# Minibinder variants against probable cyclic pyranopterin monophosphate synthase

Target sequence: MPVFTHLDDDRARMVDVSAKGEVYRKAVATGTITLRPDTLSAIRDGTVVKGNVLATARVAATLAIKDTPRLIPMCHAIPVHGIDITFDYTKTGITATVTVISAGKTGVEMEALVGVSTALLTIWDMVKSAEKDEKGQYPVTGISDIRVLEKVKQDL

Starting binder sequence: SKTAEADYDLALMFKDVDEMNAEELVKPIKDMEKYLEENQGSEEWIFAGFEFLNKEEFIAALKVLKKILERRFGIKL

Folding the sequences together gives this model.
Amino acid sequence: MPVFTHLDDDRARMVDVSAKGEVYRKAVATGTITLRPDTLSAIRDGTVVKGNVLATARVAATLAIKDTPRLIPMCHAIPVHGIDITFDYTKTGITATVTVISAGKTGVEMEALVGVSTALLTIWDMVKSAEKDEKGQYPVTGISDIRVLEKVKQDL
Amino acid sequence: SKTAEADYDLALMFKDVDEMNAEELVKPIKDMEKYLEENQGSEEWIFAGFEFLNKEEFIAALKVLKKILERRFGIKL
């Protein structure tokens, strides 16, 4: 039985949710951070002062995925059975792709979106001193195109 | 894939971190520091049954745990 009720539902609907069978669920999300060329080179070369940028982003995203209900309060806690986080360089930035797999009662697209968002924010934080101009602004840096690429629900 | 397996194991390693007291956090941090020192040149990074993608991910996980310990309890290792 879920601990919470939806604000737009009464407690009778929470009982209906608890009667659903568990199925295979997968979600894929992606998003992009735009960075200065020198910053991209530093990430590639492993010369960022704070440490390995993409390794740190993987750790942060993984922690955030498991903690999604704390970040997105209306999400239920779900059992996560698979996580895959990949990064691809573009000409002007880095694209993160997060896949989450669960055998649960609700979809996992919010977990995948939280993973992407946290990965990209962590990249930003790790490199922010290199991205700021002399006035402390971010004339280049931006996160864009956070979206769900795929959702899968498979009855067994 | 190796990336998917490592990311899943990382999630399992952090599963109960928010519920740990300071002593429970210090022990794995110290064990990971010892593992890092003993395995500097290793091609595979497997700690306590958890597989890491590589050395850099292991170091990143260790740094995050140290940061959690510092933020929650004021202890700096």

## The site

The target, a probable cyclic pyranopterin monophosphate synthase, presents a helix flanked by a strand and a loop. The helix carries Ala55, Val59, Thr62 and Leu63 among the charged Arg58, Lys66, Asp67 and Arg70. Helix 1 of the 77-residue binder lies against this helix and the target's strand residues His81 to Ile85, while binder helix 3 meets target Asn52, Ala55 and Val59.

Every structure and effect described here is computed, not measured. Each substitution is made in the binder and judged against the working design, the best one so far.

## Contacts along the target's strand and helix

A4V enlarges Ala4 in helix 1, which rests on target Asp84 and forms a backbone hydrogen bond to it. The substitution renders the binder less potent in the prediction. Valine still touches Asp84, but the binder shifts, the hydrogen bond goes, and binder Tyr8 leaves target Gly82. A branched side chain may sit awkwardly against the strand.

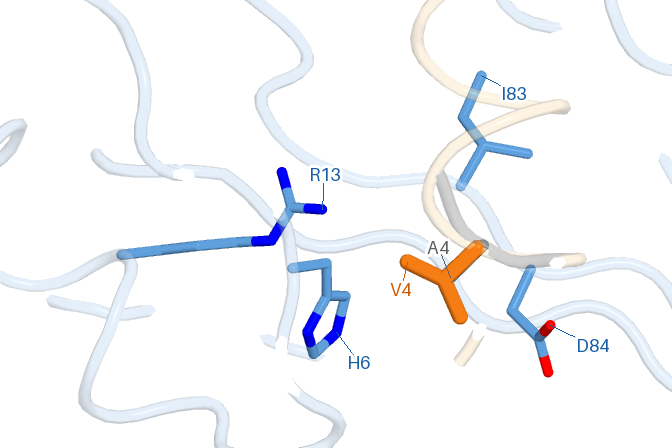
A4V near target Ile83 and Asp84, with the old binder overlaid on the new pose, the old side chain gray, the new one orange and target residues blue. Each close-up shows one of several predicted models, with close polar atoms joined by dashes; the text counts only contacts that most of the models share.

L10V shortens Leu10, a helix 1 residue lying against target Val59 and Thr62. Relative to the working design, predicted binding deteriorates sharply. The variant has no reliable placement on the target, perhaps because valine cannot reach the surface that leucine covers.

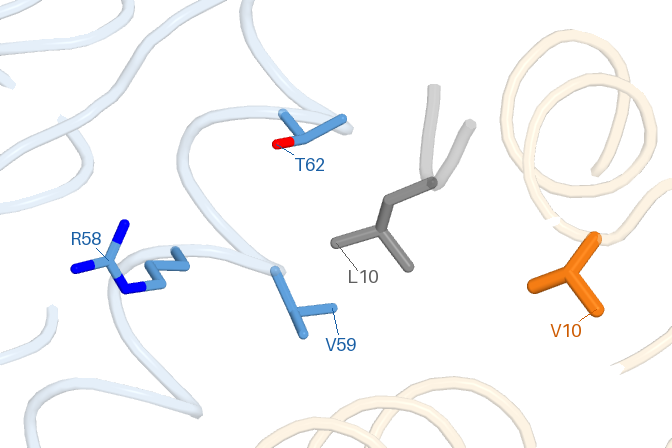
L10V overlaid on the earlier pose, with target Arg58, Val59 and Thr62.

L53Y replaces a loop leucine that leans on target Arg58. The computed result is far worse. Tyrosine only grazes the arginine, suggesting that its rigid ring fits there less well than leucine does.

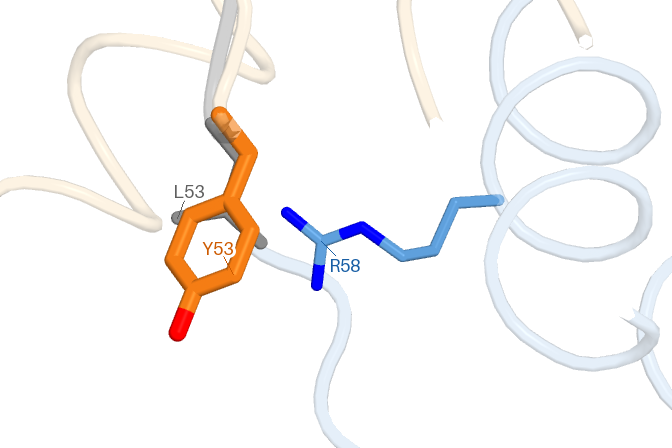
L53Y beside target Arg58.

D18R reverses the charge of Asp18 in helix 1, which forms salt bridges with target Lys66 and Arg70 and lies near target Asp67. With it, the modelled binder appears to hold much less tightly. Arginine pairs with Asp67 but faces the like charge of Arg70. The binder shifts and makes some new contacts, while its Ala4 leaves target Asp84 and its Asp7 loses a salt bridge to target Arg58. This mostly basic patch seems to prefer an acid.

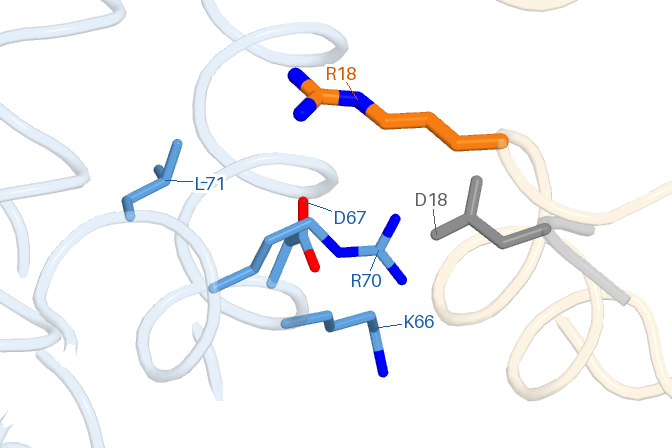
D18R among target Lys66, Asp67 and Arg70.

E57R reverses the charge of Glu57 in helix 3, which only brushes target Ala55, Arg58 and Val59. Predicted affinity is greatly decreased. No dependable pose emerges, though a long, positive side chain would plausibly crowd and repel Arg58.

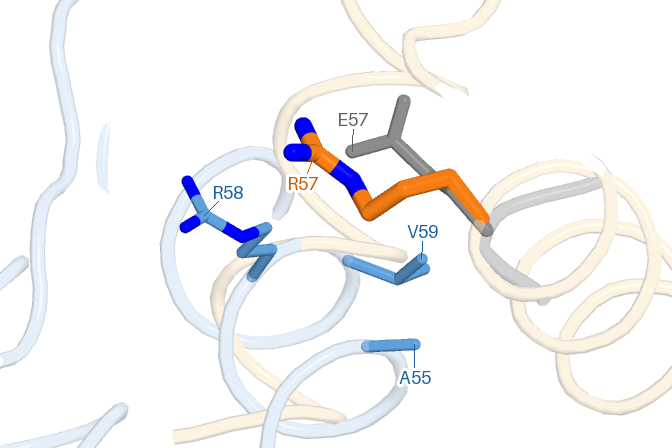
E57R overlaid on the earlier pose, with target Ala55, Arg58 and Val59.

A4K puts lysine in place of the alanine that sits on target Asp84. If it is applied, binding is expected to fall steeply. Despite the nearby acid, the variant cannot be placed with confidence. This design may depend on its close backbone approach to the strand, but the cause is uncertain.

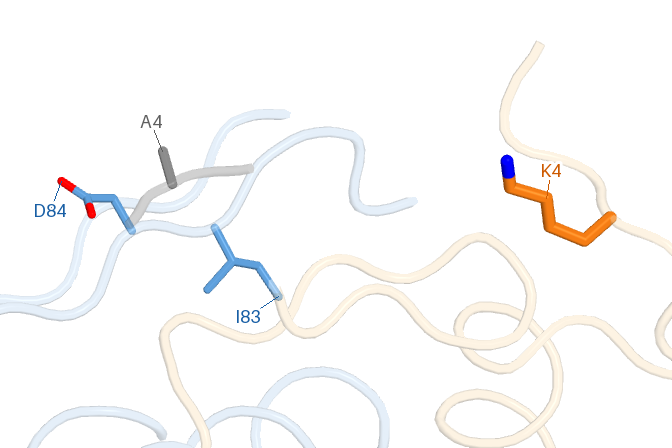
A4K overlaid on the earlier pose, with target Ile83 and Asp84.

## Helix 3 and the target around Lys50 to Ala55

K63R exchanges one base for another where Lys63 skims the target's loop residues Lys50 and Gly51. It leaves the binder far less potent in the prediction. The pose becomes uncertain, and the lysine's faint contacts do not explain so large an effect.

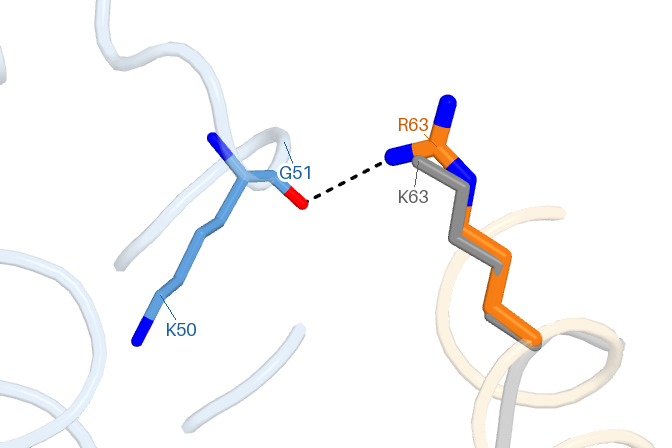
K63R beside target Lys50 and Gly51.

A60M lengthens Ala60, which sits against target Ala55. Modelled binding deteriorates greatly. No trustworthy arrangement of the complex results, probably because the helices approach too closely to admit methionine.

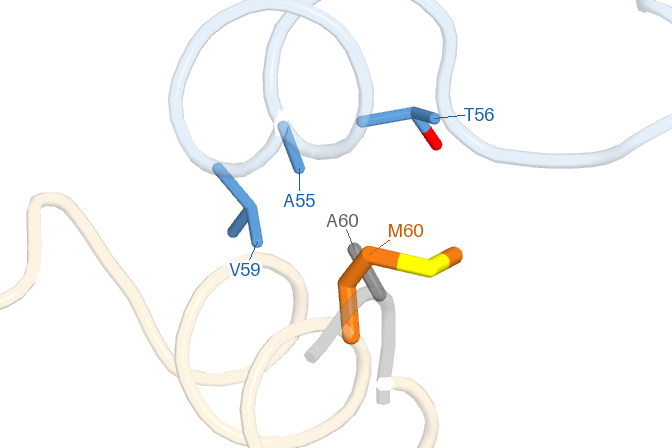
A60M with target Ala55, Thr56 and Val59.

## The middle and end of helix 1

A11Y, made on the still unchanged starting sequence, replaces an alanine that scarcely reaches target Thr62, Lys66 and Ile83. The computed result is far better, and A11Y enters the working design. Tyrosine nestles against target Lys66, Val80 and Ile83, apparently filling a gap between helix and strand. Hydrogen bonds also appear from binder Thr3 to target Asp84 and from binder Tyr8 to the backbone of target Val80.

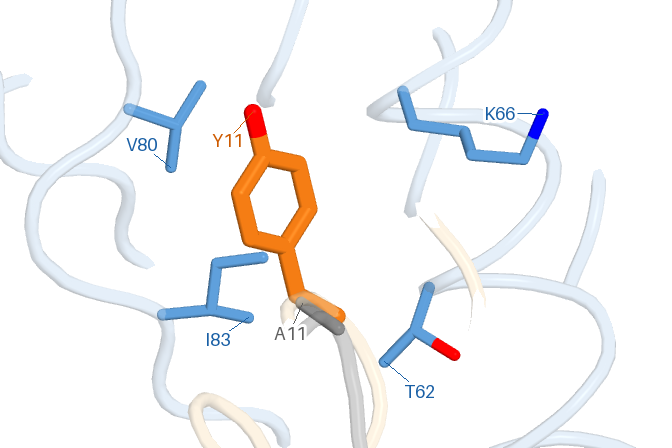
A11Y with target Thr62, Lys66, Val80 and Ile83, the old binder overlaid on the new pose.

F14I removes the ring of Phe14, which covers target Val59 and Leu63. With it, the modelled binder appears to hold about as tightly, and Phe14 stays. Isoleucine meets target Thr62 and Leu63, so one hydrophobic side chain can seemingly stand in for the other.

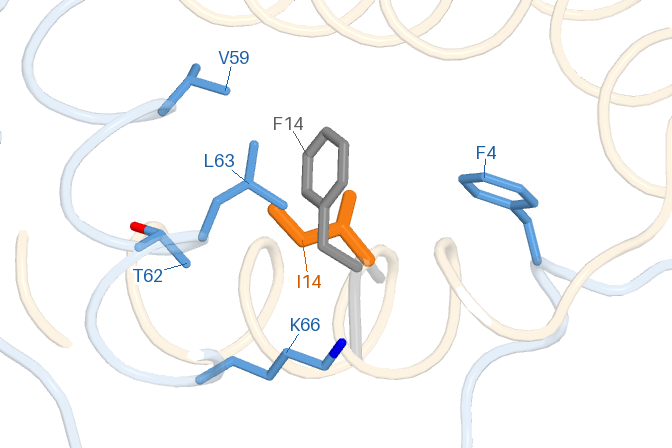
F14I with target Val59, Thr62, Leu63 and Lys66.

D9G deletes the side chain of Asp9, which forms a salt bridge with target Arg11. Predicted affinity roughly matches that of the working design, which keeps Asp9. Glycine makes no lasting contact, implying that this peripheral ion pair adds little.

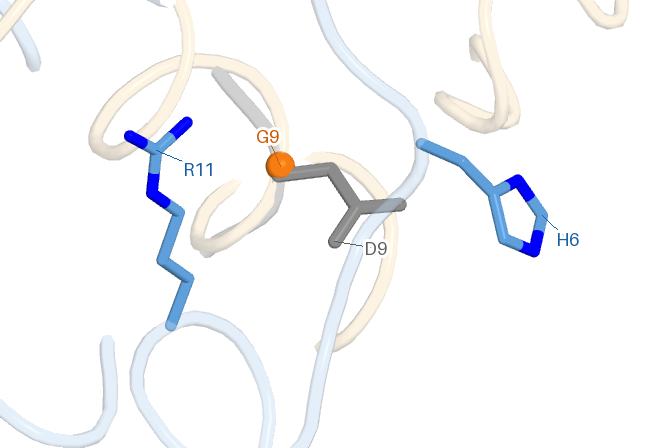
D9G near target His6 and Arg11.

D18F puts an aromatic ring in place of the aspartate paired with target Lys66 and Arg70. If it is applied, binding is expected to go down, so Asp18 stays. Phenylalanine settles on target Leu63, while binder Lys15 reaches target Lys66 and binder Ala60 reaches target Thr56. The added packing apparently does not repay the lost charge pairing.

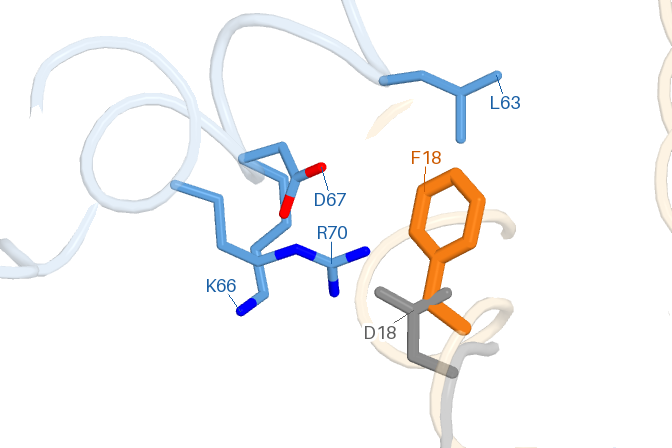
D18F with target Leu63, Lys66, Asp67 and Arg70.

## Helix 3 opposite target Arg58

E57V puts a small hydrophobic residue where glutamate lightly touches target Ala55, Arg58 and Val59. It renders the binder more potent in the prediction and joins A11Y in the working design. Valine fits against Ala55 and Arg58, and binder Ala60 gains contact with target Thr56. Together with E57R, this suggests that the position suits compact nonpolar packing better than a long side chain of either charge.

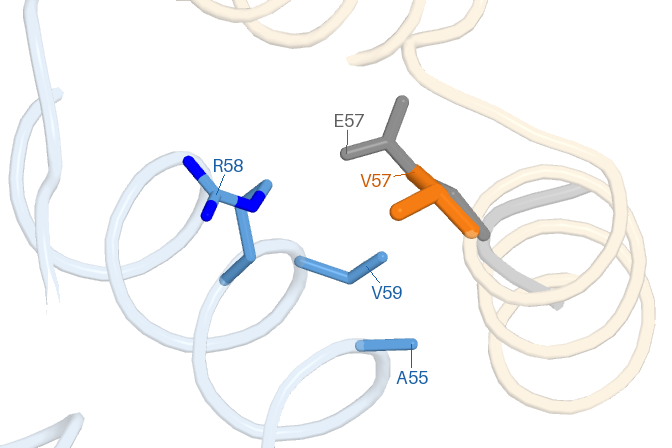
E57V with target Ala55, Arg58 and Val59.

## The rim of the interface and beyond

D16K reverses the charge of Asp16, a helix 1 residue with no stable target contact. Predicted binding improves, and D16K is carried forward. Lysine has no steady partner either, but binder Phe14, Lys15 and Asp18 now close around target Lys66. Meanwhile binder Asp18 loses its salt bridge to target Arg70, and binder Tyr8 leaves target Met14. The benefit seems indirect, possibly through the charge balance or seating of helix 1.

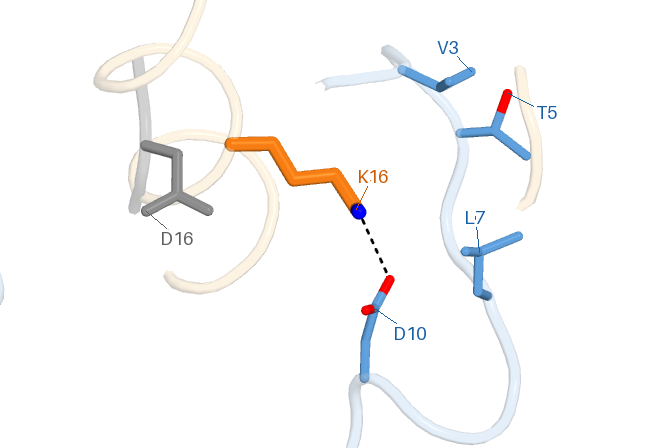
D16K with target Val3, Thr5, Leu7 and Asp10.

E56D shortens Glu56 in helix 3, which lies against target Asn52. The computed result is about equivalent, and Glu56 stays. Aspartate keeps the contact and adds a hydrogen bond to Asn52, which may be worth little where water can compete for it.

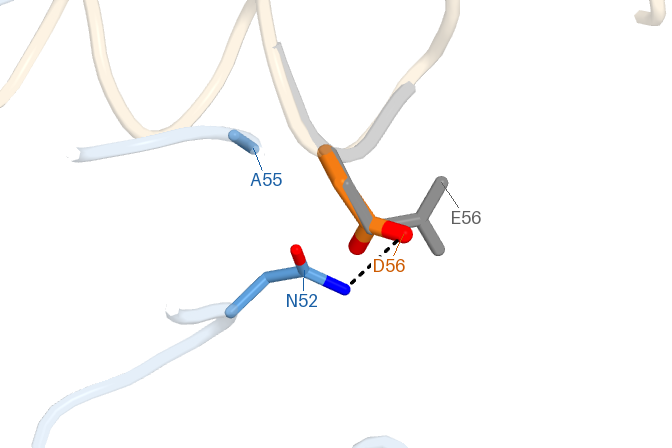
E56D beside target Asn52 and Ala55.

L12F enlarges Leu12, a helix 1 residue that does not consistently touch the target. With it, the modelled binder appears to hold less tightly, so Leu12 is retained. The ring reaches target Asp10 and Arg11, and binder Tyr11 and Val57 gain some packing. However, binder Asp18 no longer packs against target Lys66, binder Ala61 leaves target Val59, and binder Lys63 loses a hydrogen bond to the backbone of target Lys50. Contact at the rim may come at the expense of the main site.

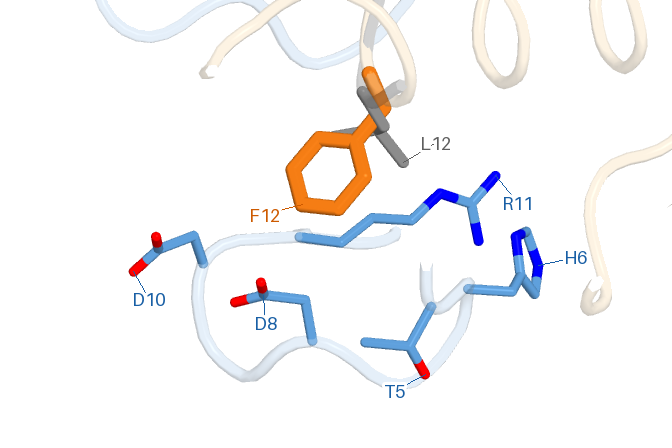
L12F with target His6, Asp8, Asp10 and Arg11.

L62K places a charge on helix 3 where Leu62 has no regular target partner. Predicted affinity is essentially matched, and the leucine stays. Lysine also remains clear of the target, which probably accounts for the tolerance. Outlying contacts form between binder Glu24 and target Pro2, and between binder Ala48 and target Thr5, without evident benefit.

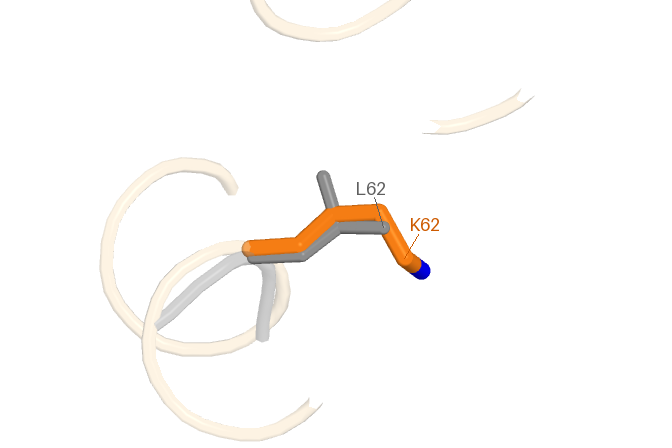
L62K, with no target residue close enough to be drawn.

A4R brings arginine to position 4, where alanine still touches target Asp84, now without the backbone hydrogen bond. If it is applied, binding is expected to stay about flat, and Ala4 is kept. Arginine rests on Asp84 without forming a salt bridge. A4V and A4K are both made on the starting sequence, so the contrast could reflect either the side chain or a working design that relies less on this position.

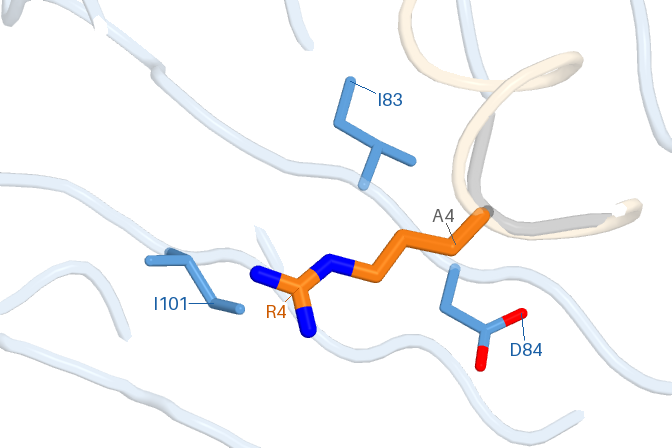
A4R with target Ile83, Asp84 and Ile101.

F47D turns a loop phenylalanine with no persistent target contact into an acid. It makes the binder less potent in the prediction and is not kept. Aspartate does not engage the target either. Binder Tyr11 gains contact with target Ile65, but binder Leu53 comes away from target Arg58, so Phe47 may help hold the loop that positions Leu53.

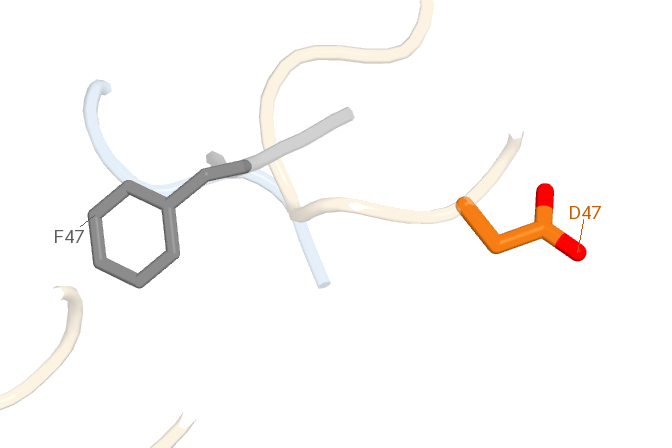
F47D with the old binder overlaid on the new pose and no target residue close enough to be drawn.

## The whole interface

The best design of the series is A11Y/D16K/E57V. Its interface is modelled with confidence, and it is predicted to bind far better than the starting design.

Final binder sequence: SKTAEADYDLYLMFKKVDEMNAEELVKPIKDMEKYLEENQGSEEWIFAGFEFLNKEVFIAALKVLKKILERRFGIKL

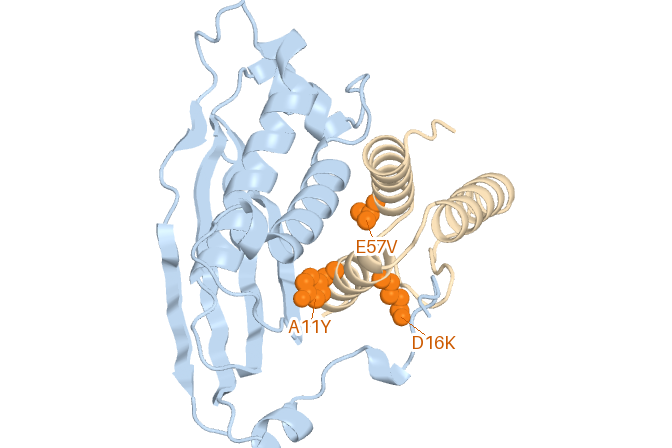
The final complex, with the target pale blue, the binder pale orange and the side chains of A11Y/D16K/E57V as orange spheres.

On binder helix 1, the predictions favor tyrosine at position 11 to span the target's helix and strand, leucine at 10, and a hydrophobic residue such as phenylalanine or isoleucine at 14. They prefer an acid at 18, facing target Lys66, and lysine over aspartate at 16. Binder Asp7 and Tyr8 hydrogen-bond to the target backbone and Asp7 pairs with target Arg58, although no variant tests either residue.

On helix 3, the predictions favor compact nonpolar side chains against target Ala55, with valine at 57 and alanine at 60. Either acid serves at 56, whereas lysine is preferred to arginine at 63. In the binder's loop they favor Leu53 against target Arg58, with Phe47 retained.

The predictions argue against arginine at binder positions 18 and 57, methionine at 60, a shorter side chain at 10, and the aromatic replacements tried at 12, 18 and 53. Alanine is the safest choice at 4, while positions 9 and 62 tolerate the substitutions tested.